Client: The target is methylmalonyl-CoA mutase subunit beta.

Its sequence: MRMMEKVIRVLMSKPGADGHWRGAVTVASALRDAGMEVIFGGFQSIPEIVETAIQEDVDVIGISIHSMAHMAYAKELMELLEEKGAKDDFLVLFGGIIPDEDVPKLMELGVAGVYGPGTHTADIVRDIKEKLSEKRAE

The starting minibinder: SFYEEYKVEVDGNLILPAYTERGKLVLGVKEPDSEKPIIVLPSFFKELNIEVLEKLLKSLSKFKKVSDQPERAQKYMDSVQKTIDEKKAALAQ

Predicted structure:
Amino acid sequence: MRMMEKVIRVLMSKPGADGHWRGAVTVASALRDAGMEVIFGGFQSIPEIVETAIQEDVDVIGISIHSMAHMAYAKELMELLEEKGAKDDFLVLFGGIIPDEDVPKLMELGVAGVYGPGTHTADIVRDIKEKLSEKRAE
Amino acid sequence: SFYEEYKVEVDGNLILPAYTERGKLVLGVKEPDSEKPIIVLPSFFKELNIEVLEKLLKSLSKFKKVSDQPERAQKYMDSVQKTIDEKKAALAQ
Repeated sequence: MRMMEKVIRVLMSKPGADGHWRGAVTVASALRDAGMEVIFGGFQSIPEIVETAIQEDVDVIGISIHSMAHMAYAKELMELLEEKGAKDDFLVLFGGIIPDEDVPKLMELGVAGVYGPGTHTADIVRDIKEKLSEKRAE
Repeated sequence: SFYEEYKVEVDGNLILPAYTERGKLVLGVKEPDSEKPIIVLPSFFKELNIEVLEKLLKSLSKFKKVSDQPERAQKYMDSVQKTIDEKKAALAQ
């Protein structure tokens, strides 16, 4: 029996209500162009993001940050994923304006990657593919 | 393709009917020069103003008439209308 290649499925959402969705769509478009199936939720609460990620059976949860609430969002997200027994089911990524001193703190909470506004989308694509490949290895 | 006919313009992007890889009807957003949209959920409608939402509702109504999945088209129309109603209620305060 031949092993089937799976399309990488990504949920991208913003937990802050500020109307700035265009940058997230630009990143989502680059991921789609790289062969991923991308679902953009726009503004969603953390519980809605978790529910959607489970229902859509995604591989990646991408959080678009446009405010200084990233630590609170990350804590709530990772705690809810753990409560539902799903913490290991998803690669969690944060993007946006995030202070350098907070990156290690996010990683300690379980965030797998943090991308600033200047990060090339090709680097994000490569990083997702590498991290998912490592996660699926025995 | 057929879903291009039902596009709605917003801030230099297009909203249009699209399909998942498994053939499920969804809504998508793309730049005009892109060949494929990204999938958007009804929660995205909160990002749109009432004028755009009303255009989207009209476009979906036309698309429903030719869609192979009219029940899903109707569910999207209901979600758009709900968002319009919520935004109008907020303006009345």

Consultant: All the structures and binding outcomes we discuss are computed predictions rather than measurements.

Client: What does the binder change K36R do to the strength of the complex?

Consultant: Nothing notable is predicted. Lys36, in a binder loop, hydrogen-bonds through its backbone to the target's Arg32. Arginine keeps that bond, adds one to Arg32's backbone and rests against that residue. The extra contact brings no clear benefit, so the starting design remains the baseline.

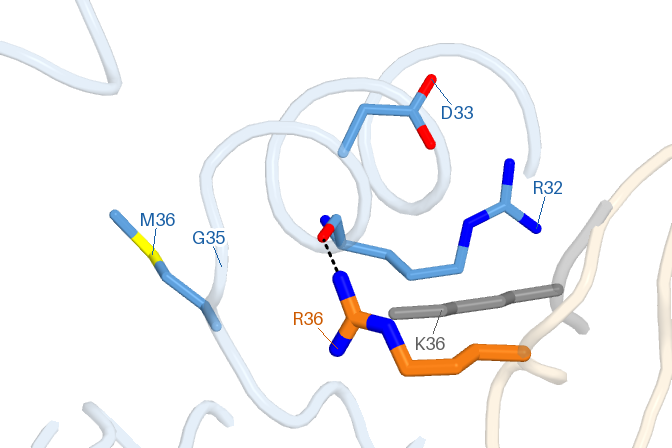
K36R near target Arg32, Gly35 and Met36, with the old side chain gray, the new one orange and target residues blue. In every panel, a dashed line is a polar contact in that particular model; the text follows the consensus of the predictions, so the two can differ.

Client: Is the I38D/E47I variant an improvement over the baseline?

Consultant: No, it's predicted to be a large step backward. Ile38, on the binder's fourth strand, lies against target helix residues Val25, Ala28 and Arg32. Glu47, on the binder's second helix, forms a salt bridge with target Lys14 and a hydrogen bond to target Phe43's backbone. The variant cannot be placed reliably on the target. Burying aspartate's charge against a largely nonpolar patch is a plausible cause, but the two changes can't be separated.

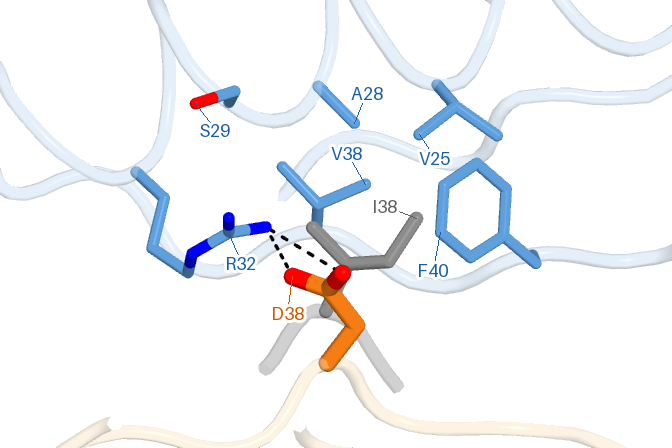
I38D with target Val25, Ala28, Ser29 and Arg32.

Client: Good or bad for binding: E21S?

Consultant: Good, by prediction. The binder's loop residue Glu21 touches target Val7 and makes a backbone hydrogen bond to target Glu37. Serine keeps that bond and adds another to Glu37, while binder Arg22 settles against target Arg9 despite their like charges. Replacing an acid with a hydrogen-bond donor probably suits this spot beside Glu37. E21S joins the baseline.

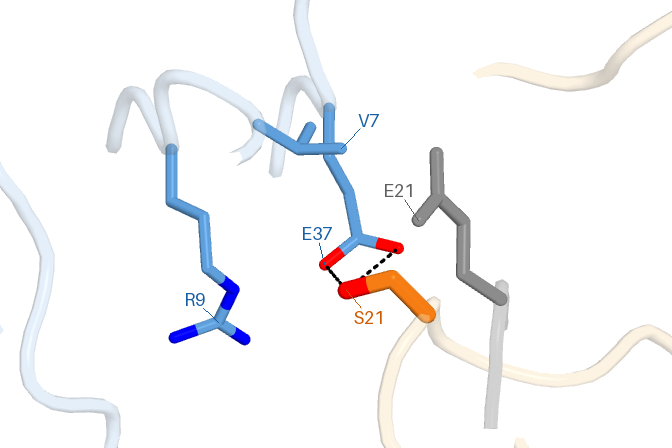
E21S beside target Val7, Arg9 and Glu37.

Client: What binding outcome is expected for S43Y, relative to the baseline?

Consultant: Likely comparable. Ser43, in the binder's second helix, hydrogen-bonds to the backbone of target Gly41. Tyrosine exchanges that for packing against target Gln44 and Glu48, apparently an even trade. Serine stays.

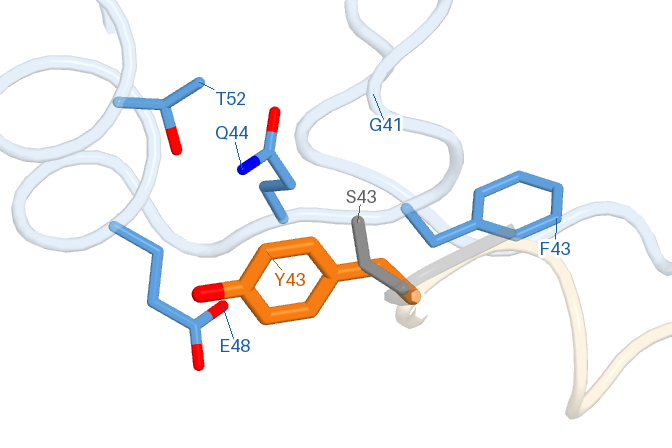
S43Y with target Gly41, Gln44 and Glu48.

Client: How does E47L affect the strength of the complex?

Consultant: It has no notable predicted effect. In this baseline, binder Glu47 simply leans on target Trp21, without its earlier salt bridge. Leucine contacts both Trp21 and the target's Phe43. A nonpolar side chain seems acceptable beside these rings, but it isn't carried forward.

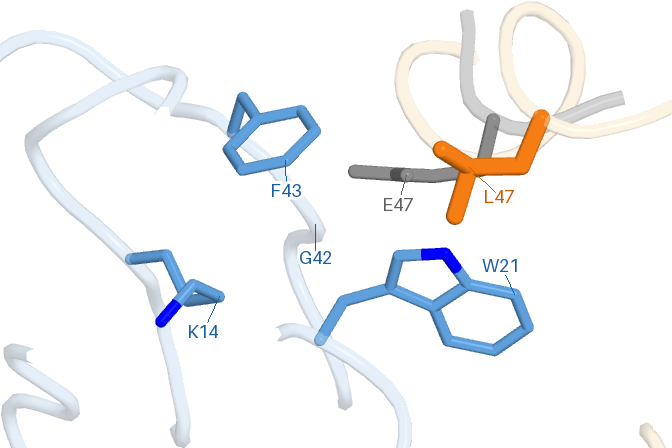
E47L among target Lys14, Trp21 and Phe43.

Client: Does R22S/E47L improve on the baseline?

Consultant: No, predicted binding takes a step backward. The binder's loop residue Arg22 lies along target Arg9 and forms a salt bridge with target Asp57, whereas serine makes no lasting contact. Binder Leu47 again meets target Trp21 and Phe43. Since E47L alone is neutral, losing the arginine is the likely cost. Neither change is kept.

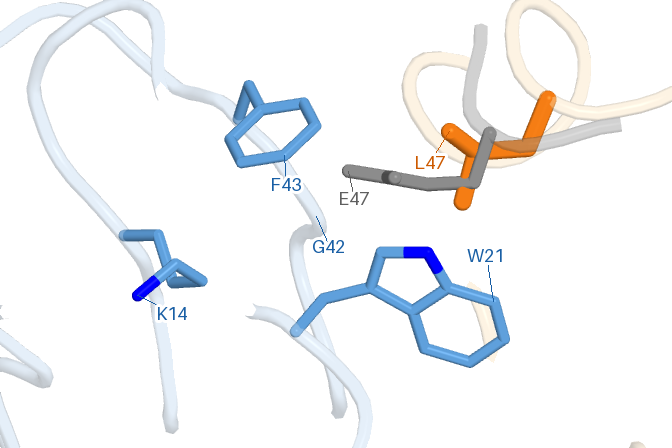
E47L, from the R22S/E47L variant, near target Lys14, Trp21 and Phe43.

Client: Is I38W good or bad for binding?

Consultant: Bad, according to the prediction. Binder Ile38 here touches target Ala28, Ser29 and Val38. Tryptophan reaches those plus Val25 and Arg32, while binder Arg22 shifts its packing from target Arg9 to Asp57. Touching more residues need not mean fitting better, and the large ring may be too bulky against this helix. Isoleucine stays.

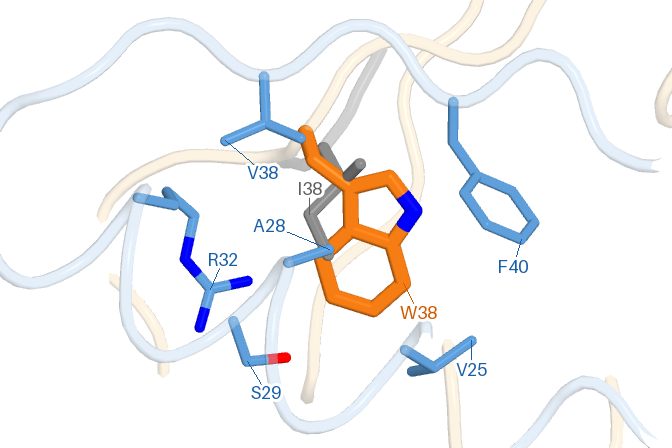
I38W against target Val25, Ala28, Ser29, Arg32 and Val38.

Client: What should I expect from P37N?

Consultant: Binding is likely comparable to the baseline. Proline and asparagine both only graze target Arg32 from this binder loop, so there seems little to gain or lose. Proline remains.

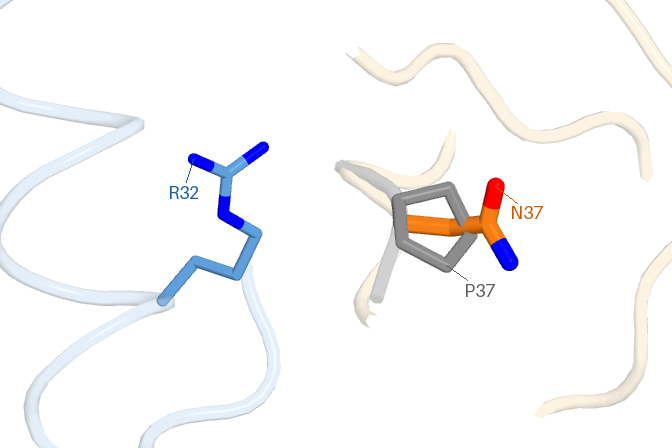
P37N next to target Arg32.

Client: What does T20D do to the strength of the complex?

Consultant: It's predicted to strengthen it. Thr20, on the binder's second strand, hardly reaches target Glu37. Aspartate forms a salt bridge with target Arg9, which seems to outweigh sitting near the target's acidic Glu37 and Glu56. Binder Arg22 also gains packing against target Asp57, though binder Lys24 comes near the like-charged Arg9. T20D joins E21S in the baseline.

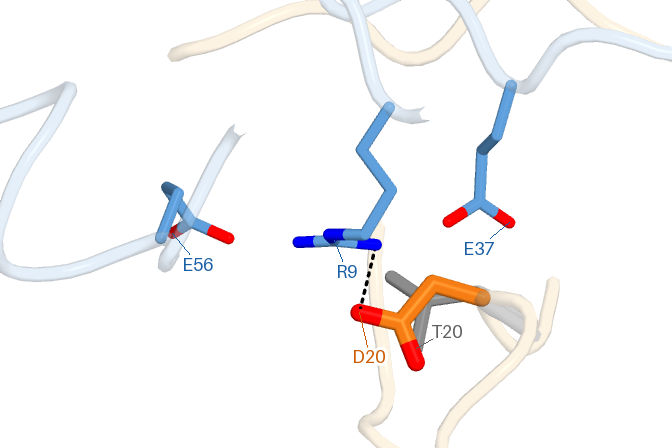
T20D with target Arg9, Glu37 and Glu56.

Client: Is D20Q an improvement over that baseline?

Consultant: No, computed binding is far worse. Glutamine loses binder Asp20's salt bridge to target Arg9 and only brushes target Glu37. Next door, binder Ser21 lets go of target Val7 and Glu37. New contacts from binder Val10 and Asp11 to target Trp21 and Arg22 don't compensate. The short, charged side chain may help seat the adjoining loop, and Asp20 stays.

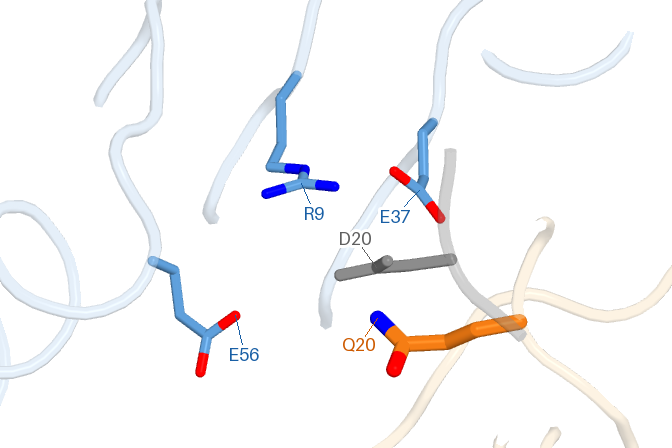
D20Q with target Arg9, Glu37 and Glu56.

Client: Good or bad for binding: K36R, on the present baseline?

Consultant: Neither, in the prediction. Binder Lys36 rests on target Arg32. Arginine adds packing with target Gly35 and hydrogen bonds to the target backbone at Arg32, Gly35 and Met36. Meanwhile, binder Arg22 switches its salt bridge from target Asp57 to Glu56. The added hydrogen bonds may merely replace ones to water. Lysine stays.

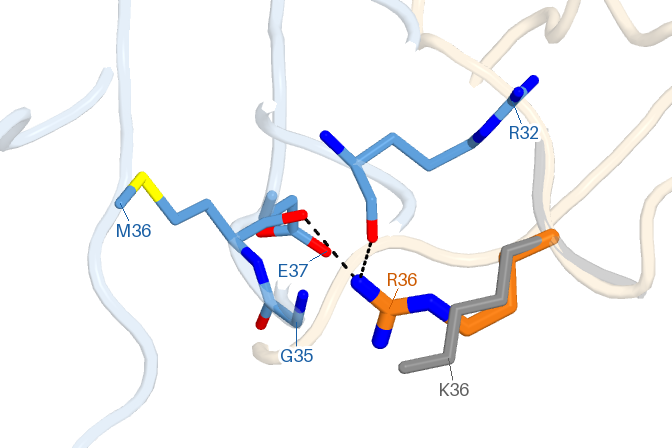
K36R alongside target Arg32, Gly35 and Met36.

Client: What's the expected outcome of I38M/S43L?

Consultant: Binding is likely much impaired. Binder Met38 keeps isoleucine's contacts with target Ala28 and Val38 but loses Arg32. Binder Leu43 touches target Gln44 and gives up serine's hydrogen bond to target Gly41. Between them, binder Leu41 loses its backbone bond to target Phe40 and its packing against Gly41. That suggests loosened pairing between the two proteins' strands, though neither change can be blamed alone. Both are dropped.

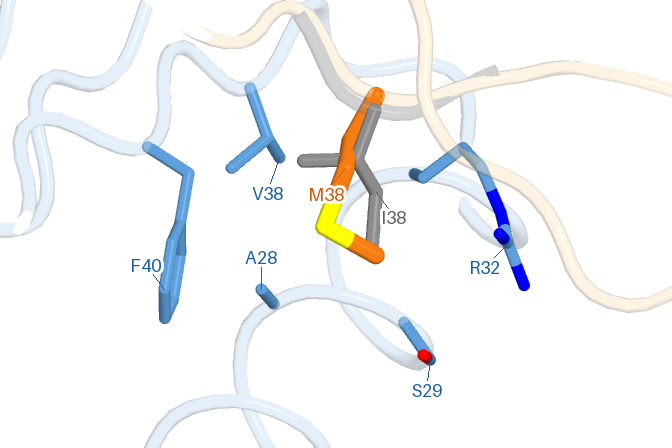
I38M facing target Ala28, Arg32 and Val38.

Client: Does K24N alter the strength of the complex?

Consultant: Not notably, as modelled. Lys24, on the binder's third strand, pairs with target Glu56 but also sits near the positive target Arg9. Asparagine has no stable contact, so it sheds an attraction and a repulsion together. Binder Arg22 also moves from target Asp57 to Glu56, perhaps filling in. The baseline stands.

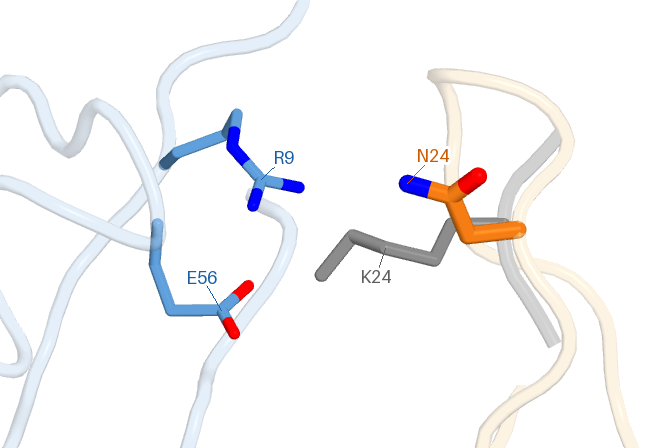
K24N near target Arg9 and Glu56.

Client: Is S21Y/V40I better than the baseline at binding the target?

Consultant: No, it's predicted to be on par. Binder Tyr21 keeps the contact with target Val7 and the backbone bond to target Glu37. It replaces serine's other hydrogen bond with packing against target Arg9 and Glu37, possibly a fair exchange. At position 40 on the binder's fourth strand, valine and isoleucine both just skim target Phe40. Neither change is adopted.

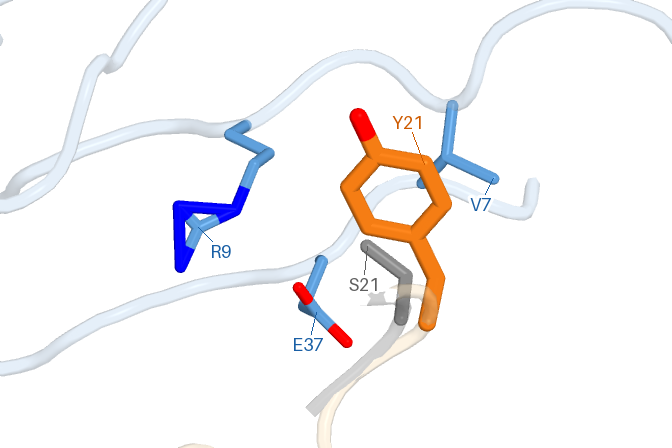
S21Y beside target Val7, Arg9 and Glu37.

Client: Good or bad for binding: D11E/N13Y?

Consultant: Good, the prediction says. In the baseline, neither the binder's loop residue Asp11 nor its second-strand Asn13 holds on to the target. The longer Glu11 hydrogen-bonds to target His20, touches target Trp21, and makes a salt bridge and a backbone hydrogen bond with target Arg22. Tyr13 lies against the target's Trp21, Arg22 and Val25.

Elsewhere, binder Ser34 gains a hydrogen bond to target Arg32, while binder Asp20 loses its bridge to target Arg9. Charge pairing and aromatic packing around target Trp21 and Arg22 plausibly explain the gain, but the credit belongs to the pair. Both enter the baseline.

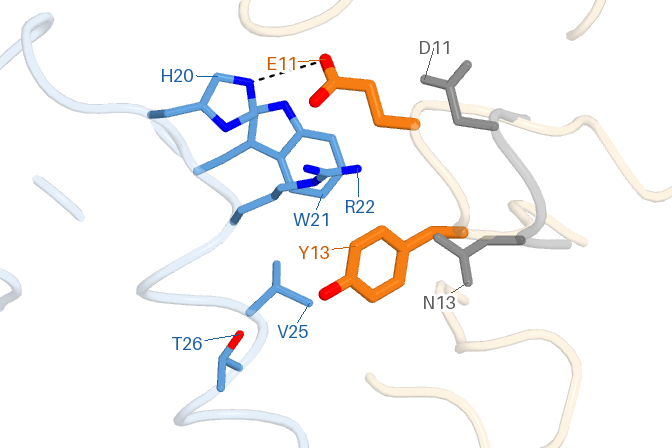
D11E/N13Y with target His20, Trp21, Arg22 and Val25.

Client: How is K36Q expected to compare with that baseline?

Consultant: Binding is likely comparable. Binder Gln36 keeps lysine's backbone hydrogen bond and packing with target Arg32, suggesting that a positive charge is dispensable here. The change isn't kept.

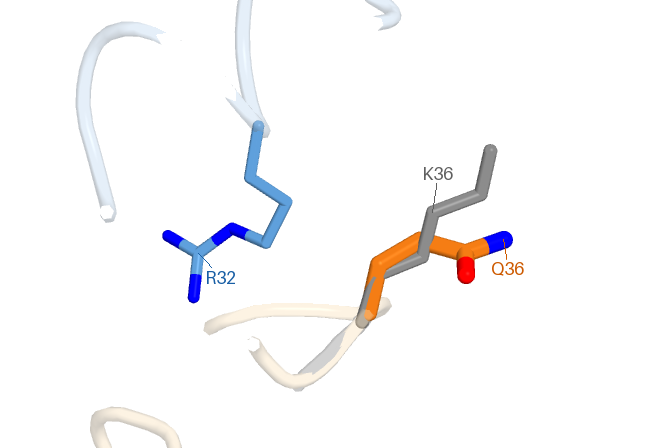
K36Q next to target Arg32.

Client: What does E47K do to the strength of the complex?

Consultant: It's predicted to weaken it. Here binder Glu47 bridges to target Lys14, touches target Trp21 and hydrogen-bonds to target Phe43's backbone. Lysine rests against both rings and pairs with target Asp18, but loses both original polar links. Binder Ile38 and Val40 also lose packing against target Arg32 and Phe40, respectively. The new salt bridge apparently doesn't cover these losses, even with binder Asp20 rejoining target Arg9. Glutamate stays.

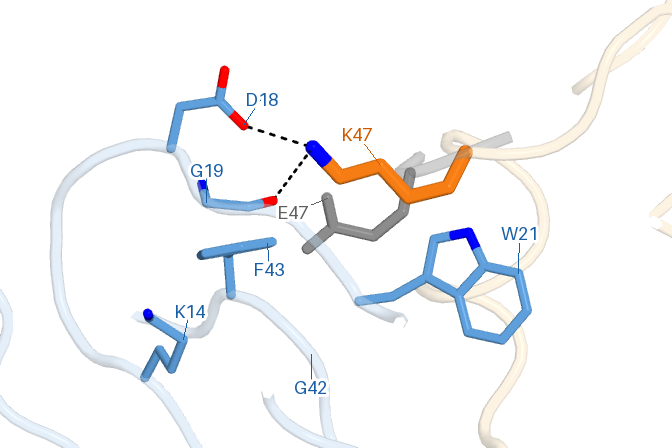
E47K among target Lys14, Asp18, Trp21 and Phe43.

Client: Is K36R/I38Y an improvement over the baseline?

Consultant: No, it's a large predicted setback. Binder Arg36 keeps lysine's contacts and adds a bond to target Arg32's backbone. Binder Tyr38 gains target Ser29, Phe40 and a hydrogen bond to Arg32, but loses isoleucine's contact with target Val25. Binder Glu11 and Glu47 both come away from target Trp21. K36R is neutral on earlier baselines and tryptophan at 38 is harmful, so the bulky tyrosine is the likelier cause, though it isn't isolated here. Neither is retained.

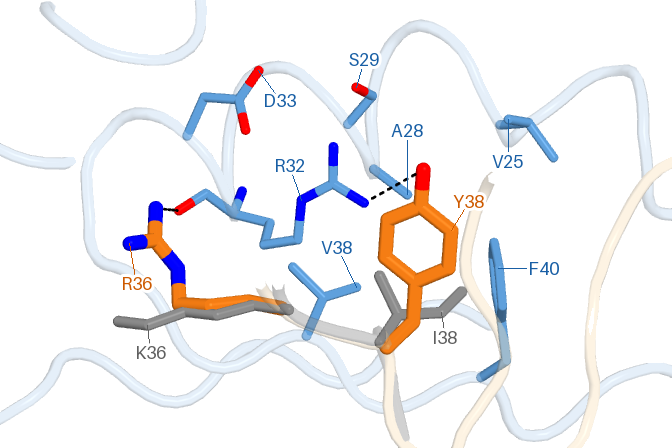
K36R/I38Y with target Val25, Ala28, Ser29, Arg32 and Phe40.

Client: Which variant ranks best overall?

Consultant: D11E/N13Y/T20D/E21S, which is predicted to bind far better than the start and has a confidently modelled interface.

Its sequence: SFYEEYKVEVEGYLILPAYDSRGKLVLGVKEPDSEKPIIVLPSFFKELNIEVLEKLLKSLSKFKKVSDQPERAQKYMDSVQKTIDEKKAALAQ

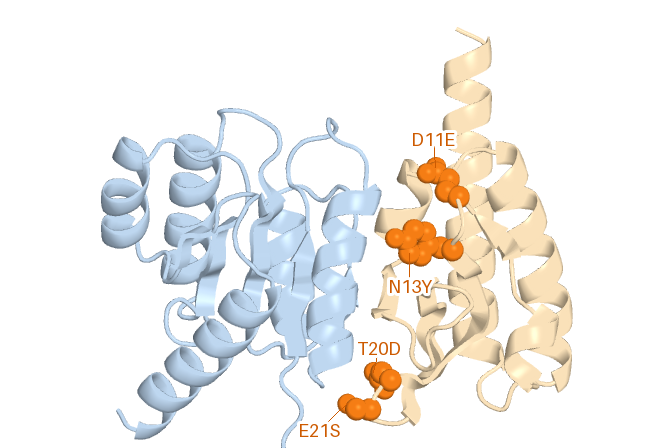
The whole final complex, with the target pale blue, the binder pale orange and side chains that differ from the start as orange spheres.

Client: So what does this target want from a binder?

Consultant: The predictions favor a paired strand at the center, with binder Ile39 and Leu41 bonding backbone to backbone along target Val38 and Phe40, and binder Phe44 resting on target Trp21 and Phe40. At binder position 38 they favor compact, nonpolar isoleucine. Every variant replacing it fares worse, although only tryptophan appears on its own.

Around target Trp21 and Arg22, they favor a long acidic side chain at binder position 11 together with an aromatic one at 13. Near target Arg9, Glu37 and Asp57, they favor a short acid at binder position 20, an uncharged residue such as serine at 21, and arginine at 22. Binder position 47 suits glutamate, which can pair with target Lys14, and tolerates leucine on an earlier baseline.

The changes to avoid, by these predictions, are bulky rings or an acid at binder position 38, glutamine at 20, serine at 22 and lysine at 47. Single changes at binder positions 24, 36, 37 and 43 make little difference, even when they add contacts.